The target was a nitroreductase/quinone reductase family protein from Streptomyces.

Target sequence: MLLTYTGRKSGRRITIPVGYFDWEPGTVLASTFAHSTWIPNLRTGPTGRLRIRGRDYEAVPTVIEDHTAITELLGVFADRKSPREAKMVGLPGDRKPTPEELHEAGAPRRFVLFQLQT

Starting nanobody, numbered sequentially like the target: QVQLVESGGGLVQAGGSLRLSCAASGNINVPSLWGWYRQTPGSQRELVATIFLAPRSDAGNTNYVDSVKGRFTISGDNAKNTVYLQMSSLKPEDTAVYYCNLQLFPRDPSRKSDYWGQGTQVTVSS

Here is the predicted structure of the unmutated complex.
């Protein structure tokens, strides 16, 4: 998907490609790393815009940085997503991850839930 | 099954404050995304604020639409299965029916995961 956000220092509109997973109707999950520079702009700037499969959405981001919450979300992710998708977030694809593996996969990562507004 | 009950709406003067509550009945023992929405007659329902809660975490991960940033605060209480919207510096344009939304993130994808409350009226007089 393409994310358009406003740079917090420059005020410019910035568009980047972001990896995402469909989650629930009207909600997409984005995965990124803790050092990603676009995360701070979602907290202080205007509501972002997403382009998904040729359609544009206003999207309200919810940034998930709490490590316990990330670990619990990854537990749900591992049960619901394909082996290939699990590997993309640092989880084993061929078996259920241990609690320690969920913790380790989550440590370098941040997640953003985008609620799509039509 | 989960039922959501909003409360705390009412009539308030511009510049005043209200605190909305959304209590969930039933078991939520999963990660959840809560949202406050508002709607005026003839308009689409719009998102106001969100909070992501996990059962074992005390931290709330929140966001707000631009029109309410700095005036509204969303918070959660996992022990009570309740989220709150503290509304301050209220303006006449904040007048709407406020709805609570809950999206569950269950491991079982067949479990119903999207719930709405009945709404509570907020009226801000000038």
């Amino acid at each position: 998907m393409l994310l358009t956000y406003t740079g917090r220092k420059s005020g410019r509109r910035i568009t980047i490609p972001v990896g995402y997973f469909d989650w629930e109707p009207g909600t997409v999950l984005a995965s990124t790393f803790a050092h990603s520079t676009w995360i701070p702009n979602l907290r202080t700037g205007p509501t972002g815009r997403l382009r998904i499969r040729g359609r544009d959405y206003e999207a309200v981001p919810t940034v998930i940085e709490d490590h316990t919450a990330i670990t619990e979300l990854l537990g749900v992710f591992a049960d619901r997503k394909s082996p290939r998708e699990a590997k993309m977030v640092g989880l084993p694809g061929d078996r259920k991850p241990t609690p320690e593996e969920l913790h380790e996969a989550g440590a370098p990562r941040r997640f953003v839930l985008f609620q799509l507004q039509t | 099954q989960v039922q959501l009950v909003e409360s705390g709406g009412g009539l308030v003067q511009a510049g005043g404050s209200l605190r909305l509550s959304c209590a969930a009945s039933g078991n939520i023992n999963v990660p959840s995304l809560w949202g406050w929405y508002r709607q005026t007659p003839g308009s689409q329902r719009e998102l106001v604020a969100t909070i992501f809660l996990a059962p074992r975490s005390d931290a709330g991960n929140t966001n707000y639409v631009d029109s309410v940033k700095g005036r509204f605060t969303i918070s959660g209480d996992n022990a009570k299965n309740t989220v709150y919207l503290q509304m301050s510096s209220l303006k006449p344009e904040d007048t709407a029916v406020y709805y609570c939304n809950l999206q569950l993130f269950p491991r079982d994808p067949s479990r119903k995961s999207d719930y709405w409350g009945q709404g509570t009226q907020v009226t801000v007089s000038s």

All structures here were computed, so every effect on binding is a prediction rather than a measurement.

## Design 1

The binder bearing A54S, P55L, F105W and S113F was predicted to fall far short of its parent, the starting nanobody. In the parent's CDR2, A54 lay against the target's A69 and E72. In CDR3, F105 rested on target W23 and L113, and S113 hydrogen-bonded to target E24. The variant could not be placed reliably, leaving the cause unclear.

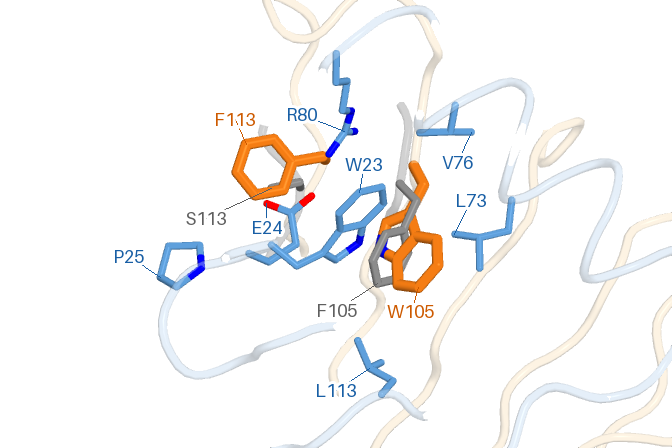
F105W and S113F near target W23, E24 and L113, with old side chains gray, new ones orange and target residues blue. The close-ups each come from a single predicted structure, whose polar contacts are dashed; the text follows the consensus of the predictions, so the two can differ.

## Design 2

L33Q, T50I, P55T and L104F made predicted binding much weaker. L33 in CDR1 had sat against the target's T62, L113 and Q115, while T50 in CDR2 hydrogen-bonded to that threonine. No dependable complex emerged, though making a packing side chain polar and removing a bonded hydroxyl were both plausible costs.

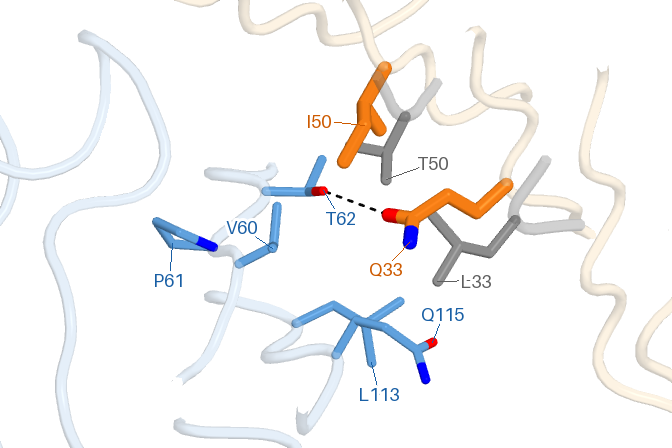
L33Q and T50I beside target T62, L113 and Q115.

## Design 3

The S57V, S113I variant's modelled affinity was higher than the parent's. In CDR2, S57 had hydrogen-bonded to target D66 and touched T68; valine gave up the bond but nestled against D66, T68 and A69. I113 likewise exchanged a hydrogen bond to target E24 for packing against it. Nearby, the binder's T50 switched its bond from target T62 to Q115. Broader nonpolar contact may have outweighed the lost serine bonds, and both substitutions were carried forward.

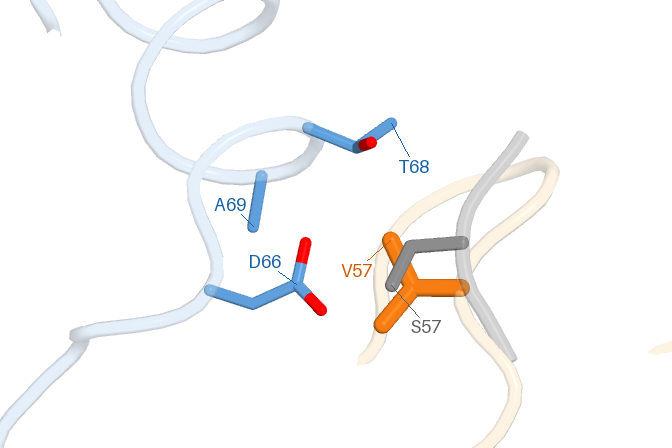
S57V with target D66, T68 and A69.

## Design 4

With R56N, P106L, R111E and I113R, the complex was expected to form more readily. R113 kept the packing on target E24 and added a salt bridge, despite lying near the target's positive R80. L106 preserved proline's backbone hydrogen bond to R80, and position 111 had no lasting contact either way. N56 surrendered a salt bridge to target E72 and only grazed T68. The new charge pair with E24 was a plausible source of the gain, although it was not isolated. This design became the parent.

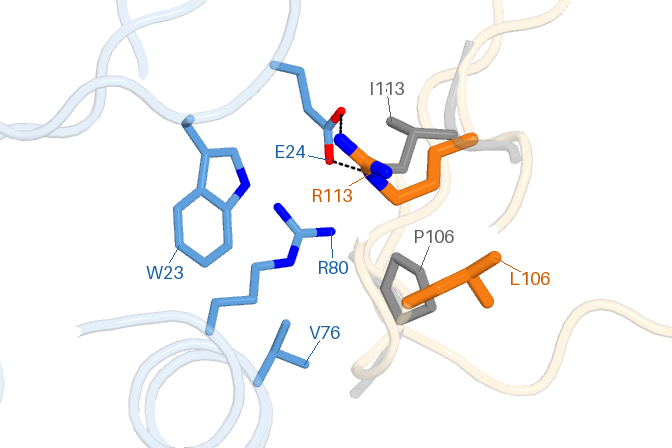
I113R and P106L near target W23, E24 and R80.

## Design 5

The computed outcome for T50N, P55G and F105I was strongly negative for binding. F105 had spanned a hydrophobic patch formed by the target's W23, L73, V76 and L113, whereas isoleucine reached only E72 and L73. The binder's L33 and F52 also lost contact with target L113. N50 hydrogen-bonded to both T62 and Q115 of the target, and G55 lost proline's faint contacts. The added polar bonding apparently could not offset the loss of hydrophobic packing.

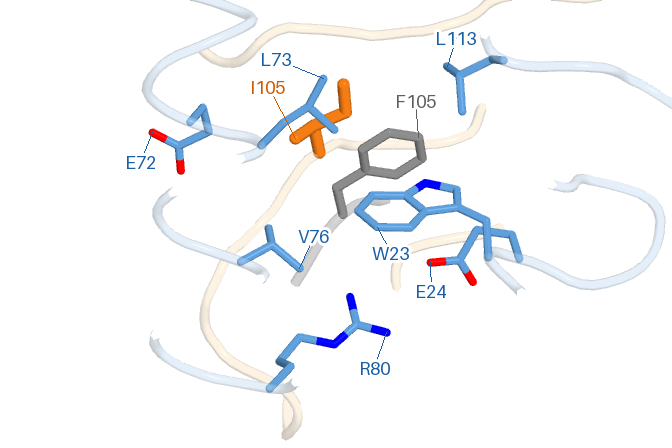
F105I among target W23, E72, L73, V76 and L113.

## Design 6

The Q103S, F105L variant was predicted to be a much worse binder than the parent. Q103 in CDR3 had touched target E24 and hydrogen-bonded to T27 and the P25 backbone; the shorter serine made no stable contact. L105 retained only target L73 from the hydrophobic patch. Both positions seemed to need their original reach, but their costs could not be separated.

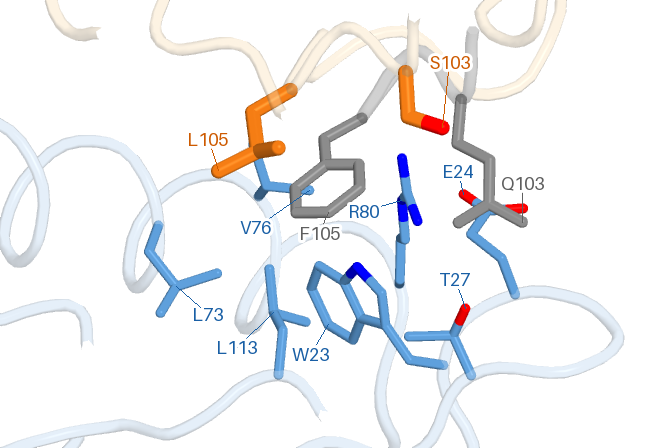
F105L and Q103S near target W23, E24, T27 and L73.

## Design 7

The binder bearing F52M and A54F performed about like the parent in the prediction. F52 in CDR2 had packed against target I64 and L113, while methionine merely brushed T62 and L113. F54 extended beyond alanine's contact with target A69 to reach I64 and E72. One ring may have compensated for the removal of the other. The parent was retained.

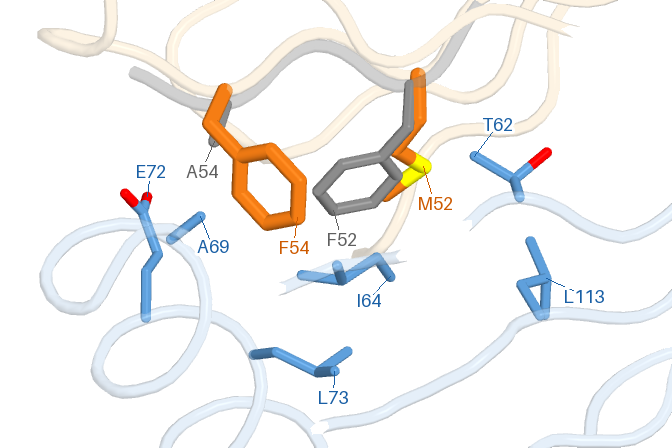
A54F and F52M with target I64, A69, E72 and L113.

## Design 8

F105W and R107K made modelled binding weaker. Tryptophan covered the same target residues as phenylalanine, but the binder's F52 lost target L113 and Q103 lost its bond to the P25 backbone, perhaps because the larger ring displaced them. K107 kept arginine's salt bridge to target D79 but lost the G75 backbone bond and the packing on G75 and V76. It also lay close to the target's positive K96. Either substitution could have contributed.

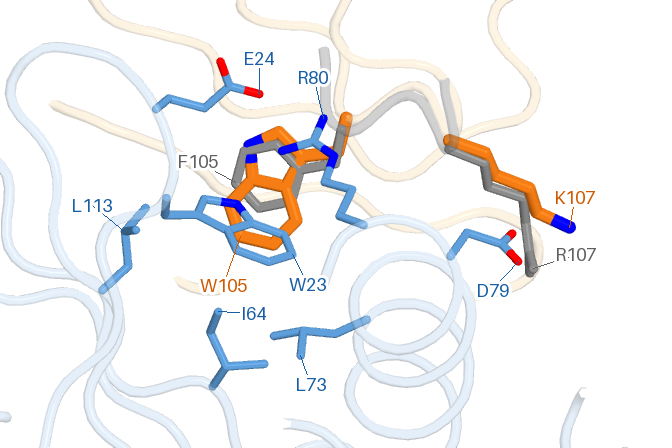
F105W and R107K near target W23, L73, D79 and L113.

## Design 9

With F52R, P55I, R107V and R113P, predicted affinity was far lower than the parent's. The variant had no trustworthy placement, so no new contacts could be read. It put a charge where F52 had met the target's hydrophobic I64 and L113, and removed the arginines that paired with target D79 and E24, all plausible liabilities.

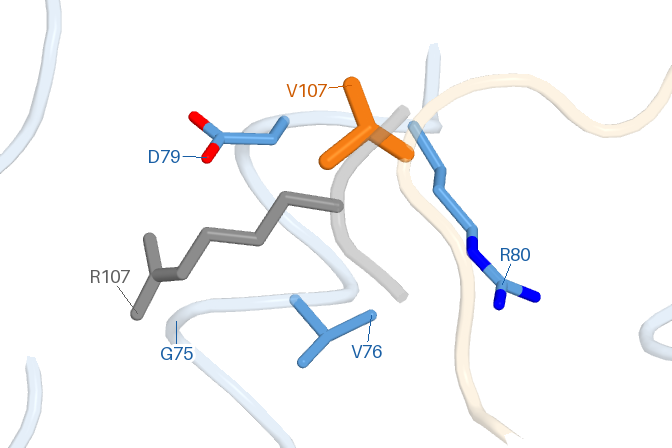
R107V, laid onto the parent's pose, beside target G75, V76 and D79.

## Design 10

After L33Y, F105H, L106P and R113S, the complex was expected to form far less readily. Its geometry was too uncertain to explain the drop. L33 and F105 had both packed on target L113, so a bulkier tyrosine and a more polar histidine may have fitted poorly there. Serine also lacked the charge that R113 had offered target E24.

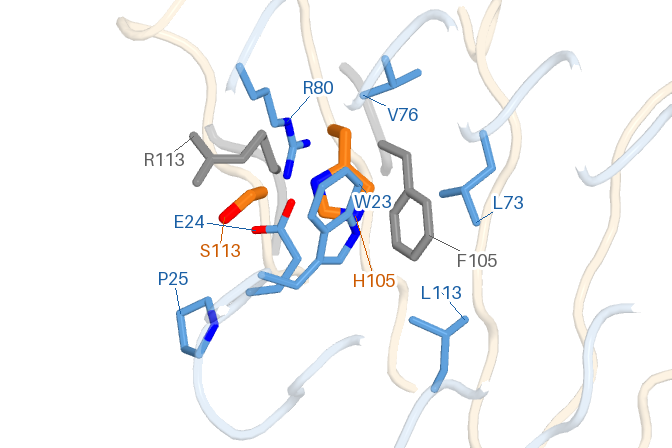
F105H and R113S, laid onto the parent's pose, near target W23, E24 and L113.

## Design 11

Against the parent, F52Y, L53I and P55V in CDR2 were computed to be positive for binding. Y52 kept the ring contacts with target I64 and L113, and position 53 still had no consistent contact. Where P55 had only skimmed the target, V55 packed against E72 and hydrogen-bonded to it through the backbone. The binder's N56 gained backbone and side-chain bonds to E72 as well. Replacing proline frees a backbone NH and may have let the loop settle onto this glutamate, although other replacements at 55 had appeared in poorer designs. All three substitutions were carried forward.

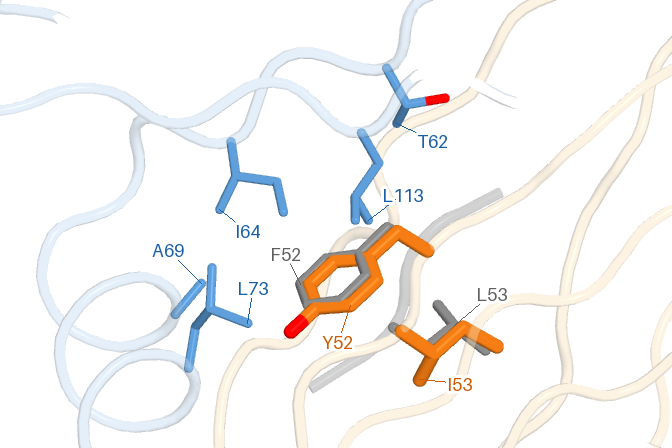
F52Y and L53I near target I64 and L113.

## Design 12

The T50H, V55Y variant was modelled as a far poorer binder than the parent. T50 had packed on and hydrogen-bonded to target Q115. Histidine instead lay against V60 and T62, bonding to the latter, and the binder's L33 lost both target L113 and Q115. Y55 kept the backbone bond to target E72 but not valine's packing. Although framework Y37 picked up a bond to Q115, the larger side chains seemed to disturb the close fit.

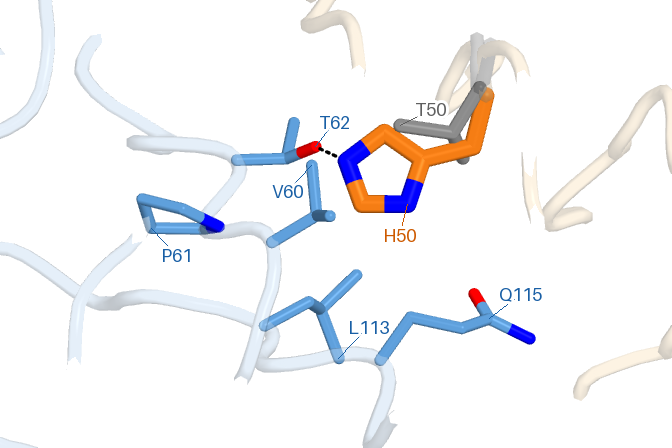
T50H with target V60, T62 and Q115.

## Design 13

The binder bearing V55N, V57H, L106E and R107N was predicted to underperform the parent. N55 lost valine's packing on target E72, and the neighboring N56 lost its bonds to that residue. H57 made only a glancing contact with target T68, where valine had covered D66, T68 and A69. In CDR3, E106 kept the backbone bond to target R80, while N107 replaced the D79 salt bridge with a hydrogen bond and no longer reached G75 or V76. Both loops thus lost contacts, and either could have explained the decline.

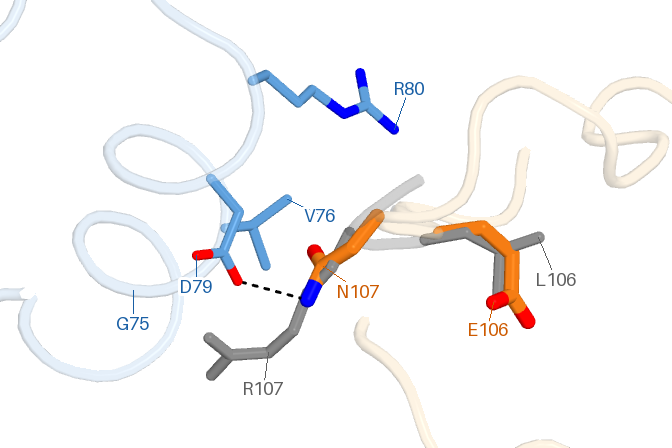
R107N and L106E near target G75, D79 and R80.

## Design 14

L106P and R113S, both returns to starting residues, made expected binding weaker. P106 still bonded to target R80 through its backbone. S113 hydrogen-bonded to target E24 but lacked arginine's salt bridge and its packing on E24 and R80. The binder's V55 and F105 also lost packing on target E72 and V76, respectively. This supported the value of the CDR3 pair from design 4, with the contacts pointing more toward R113.

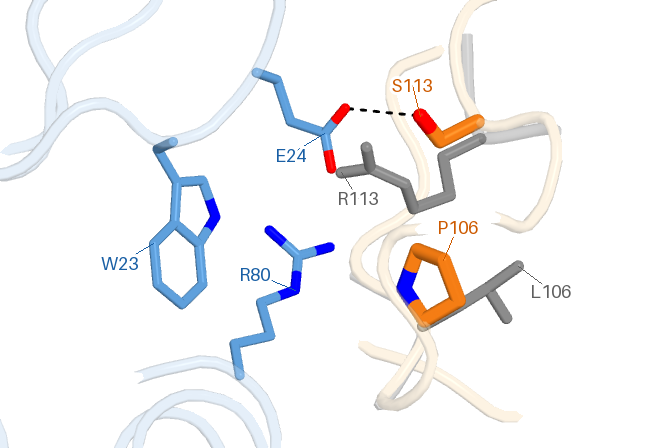
R113S and L106P beside target W23, E24 and R80.

## Design 15

For the V57D, L104H, F105M and R107I variant, computed affinity was far below the parent's. No credible binding mode was found. Aspartate at 57 could have been repelled by target D66, methionine removed the ring from the hydrophobic patch, and isoleucine could not pair with target D79. These remained inferences from the parent's structure.

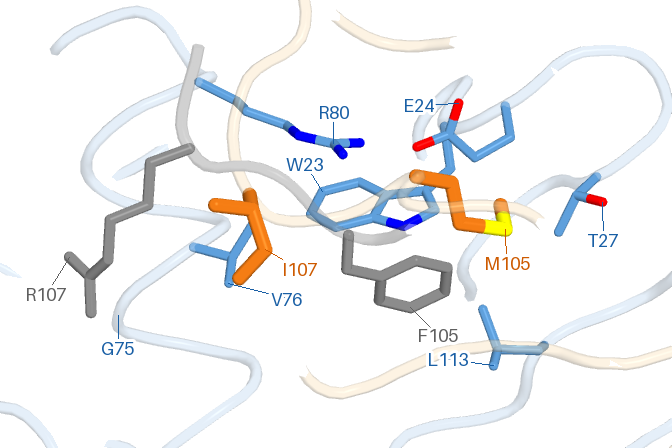
R107I and F105M, laid onto the parent's pose, near target W23, G75, V76 and L113.

## Design 16

With L106F and R107N, the complex was predicted to form about as readily as the parent's, which was retained. F106 kept the backbone bond to target R80. N107 gave up the D79 salt bridge and the G75 contacts, but hydrogen-bonded to D79, packed on V76 and D79, and removed a positive charge near target K96. The salt bridge therefore appeared dispensable in this setting, suggesting that the decline in design 13 owed more to its other substitutions.

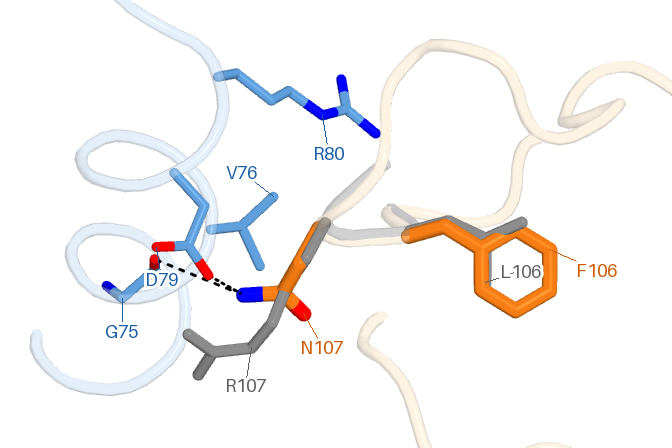
R107N and L106F with target V76, D79 and R80.

## The resulting binder

Design 11 was the best overall and was predicted to bind far better than the start, with a confidently modelled interface. It carried F52Y, L53I, P55V, R56N, S57V, P106L, R111E and S113R.

Final sequence: QVQLVESGGGLVQAGGSLRLSCAASGNINVPSLWGWYRQTPGSQRELVATIYIAVNVDAGNTNYVDSVKGRFTISGDNAKNTVYLQMSSLKPEDTAVYYCNLQLFLRDPSEKRDYWGQGTQVTVSS

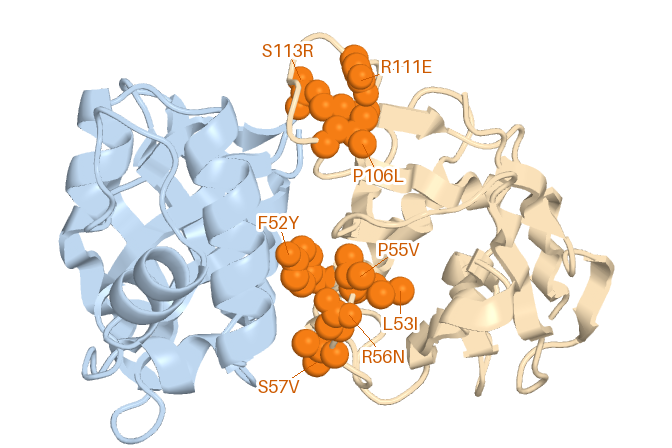
The whole final complex, with the target pale blue, the binder pale orange and side chains that differ from the start as orange spheres.

## What the target wants

The predictions favored phenylalanine at binder position 105, covering the target's W23, L73, V76 and L113. Every design that replaced it fared worse, as did those altering L33 or T50 beside target Q115, or Q103 beside T27. Those substitutions always came with others, so the evidence was cumulative.

In CDR2, the models favored an aromatic ring against target I64, supplied by Y52 in the final binder, and compact valines at 55 and 57 against target E72 and the D66, T68, A69 surface. N56 added hydrogen bonds to E72. In CDR3, they favored arginine at 113, paired with target E24. Position 106 bonded to target R80 through its backbone with varied side chains, while 107 needed, it seemed, a polar partner for target D79, either arginine or, alongside F106, asparagine. The framework's L47, N61, N63, D66 and K69 also met the target but were never varied.

The predictions argued against shrinking 103 or 105, adding bulk at 33 or 50, placing charge at 52 or 57, and removing polarity at 107. Keeping a hydrogen bond, or adding one, did not rescue designs that lost their hydrophobic packing.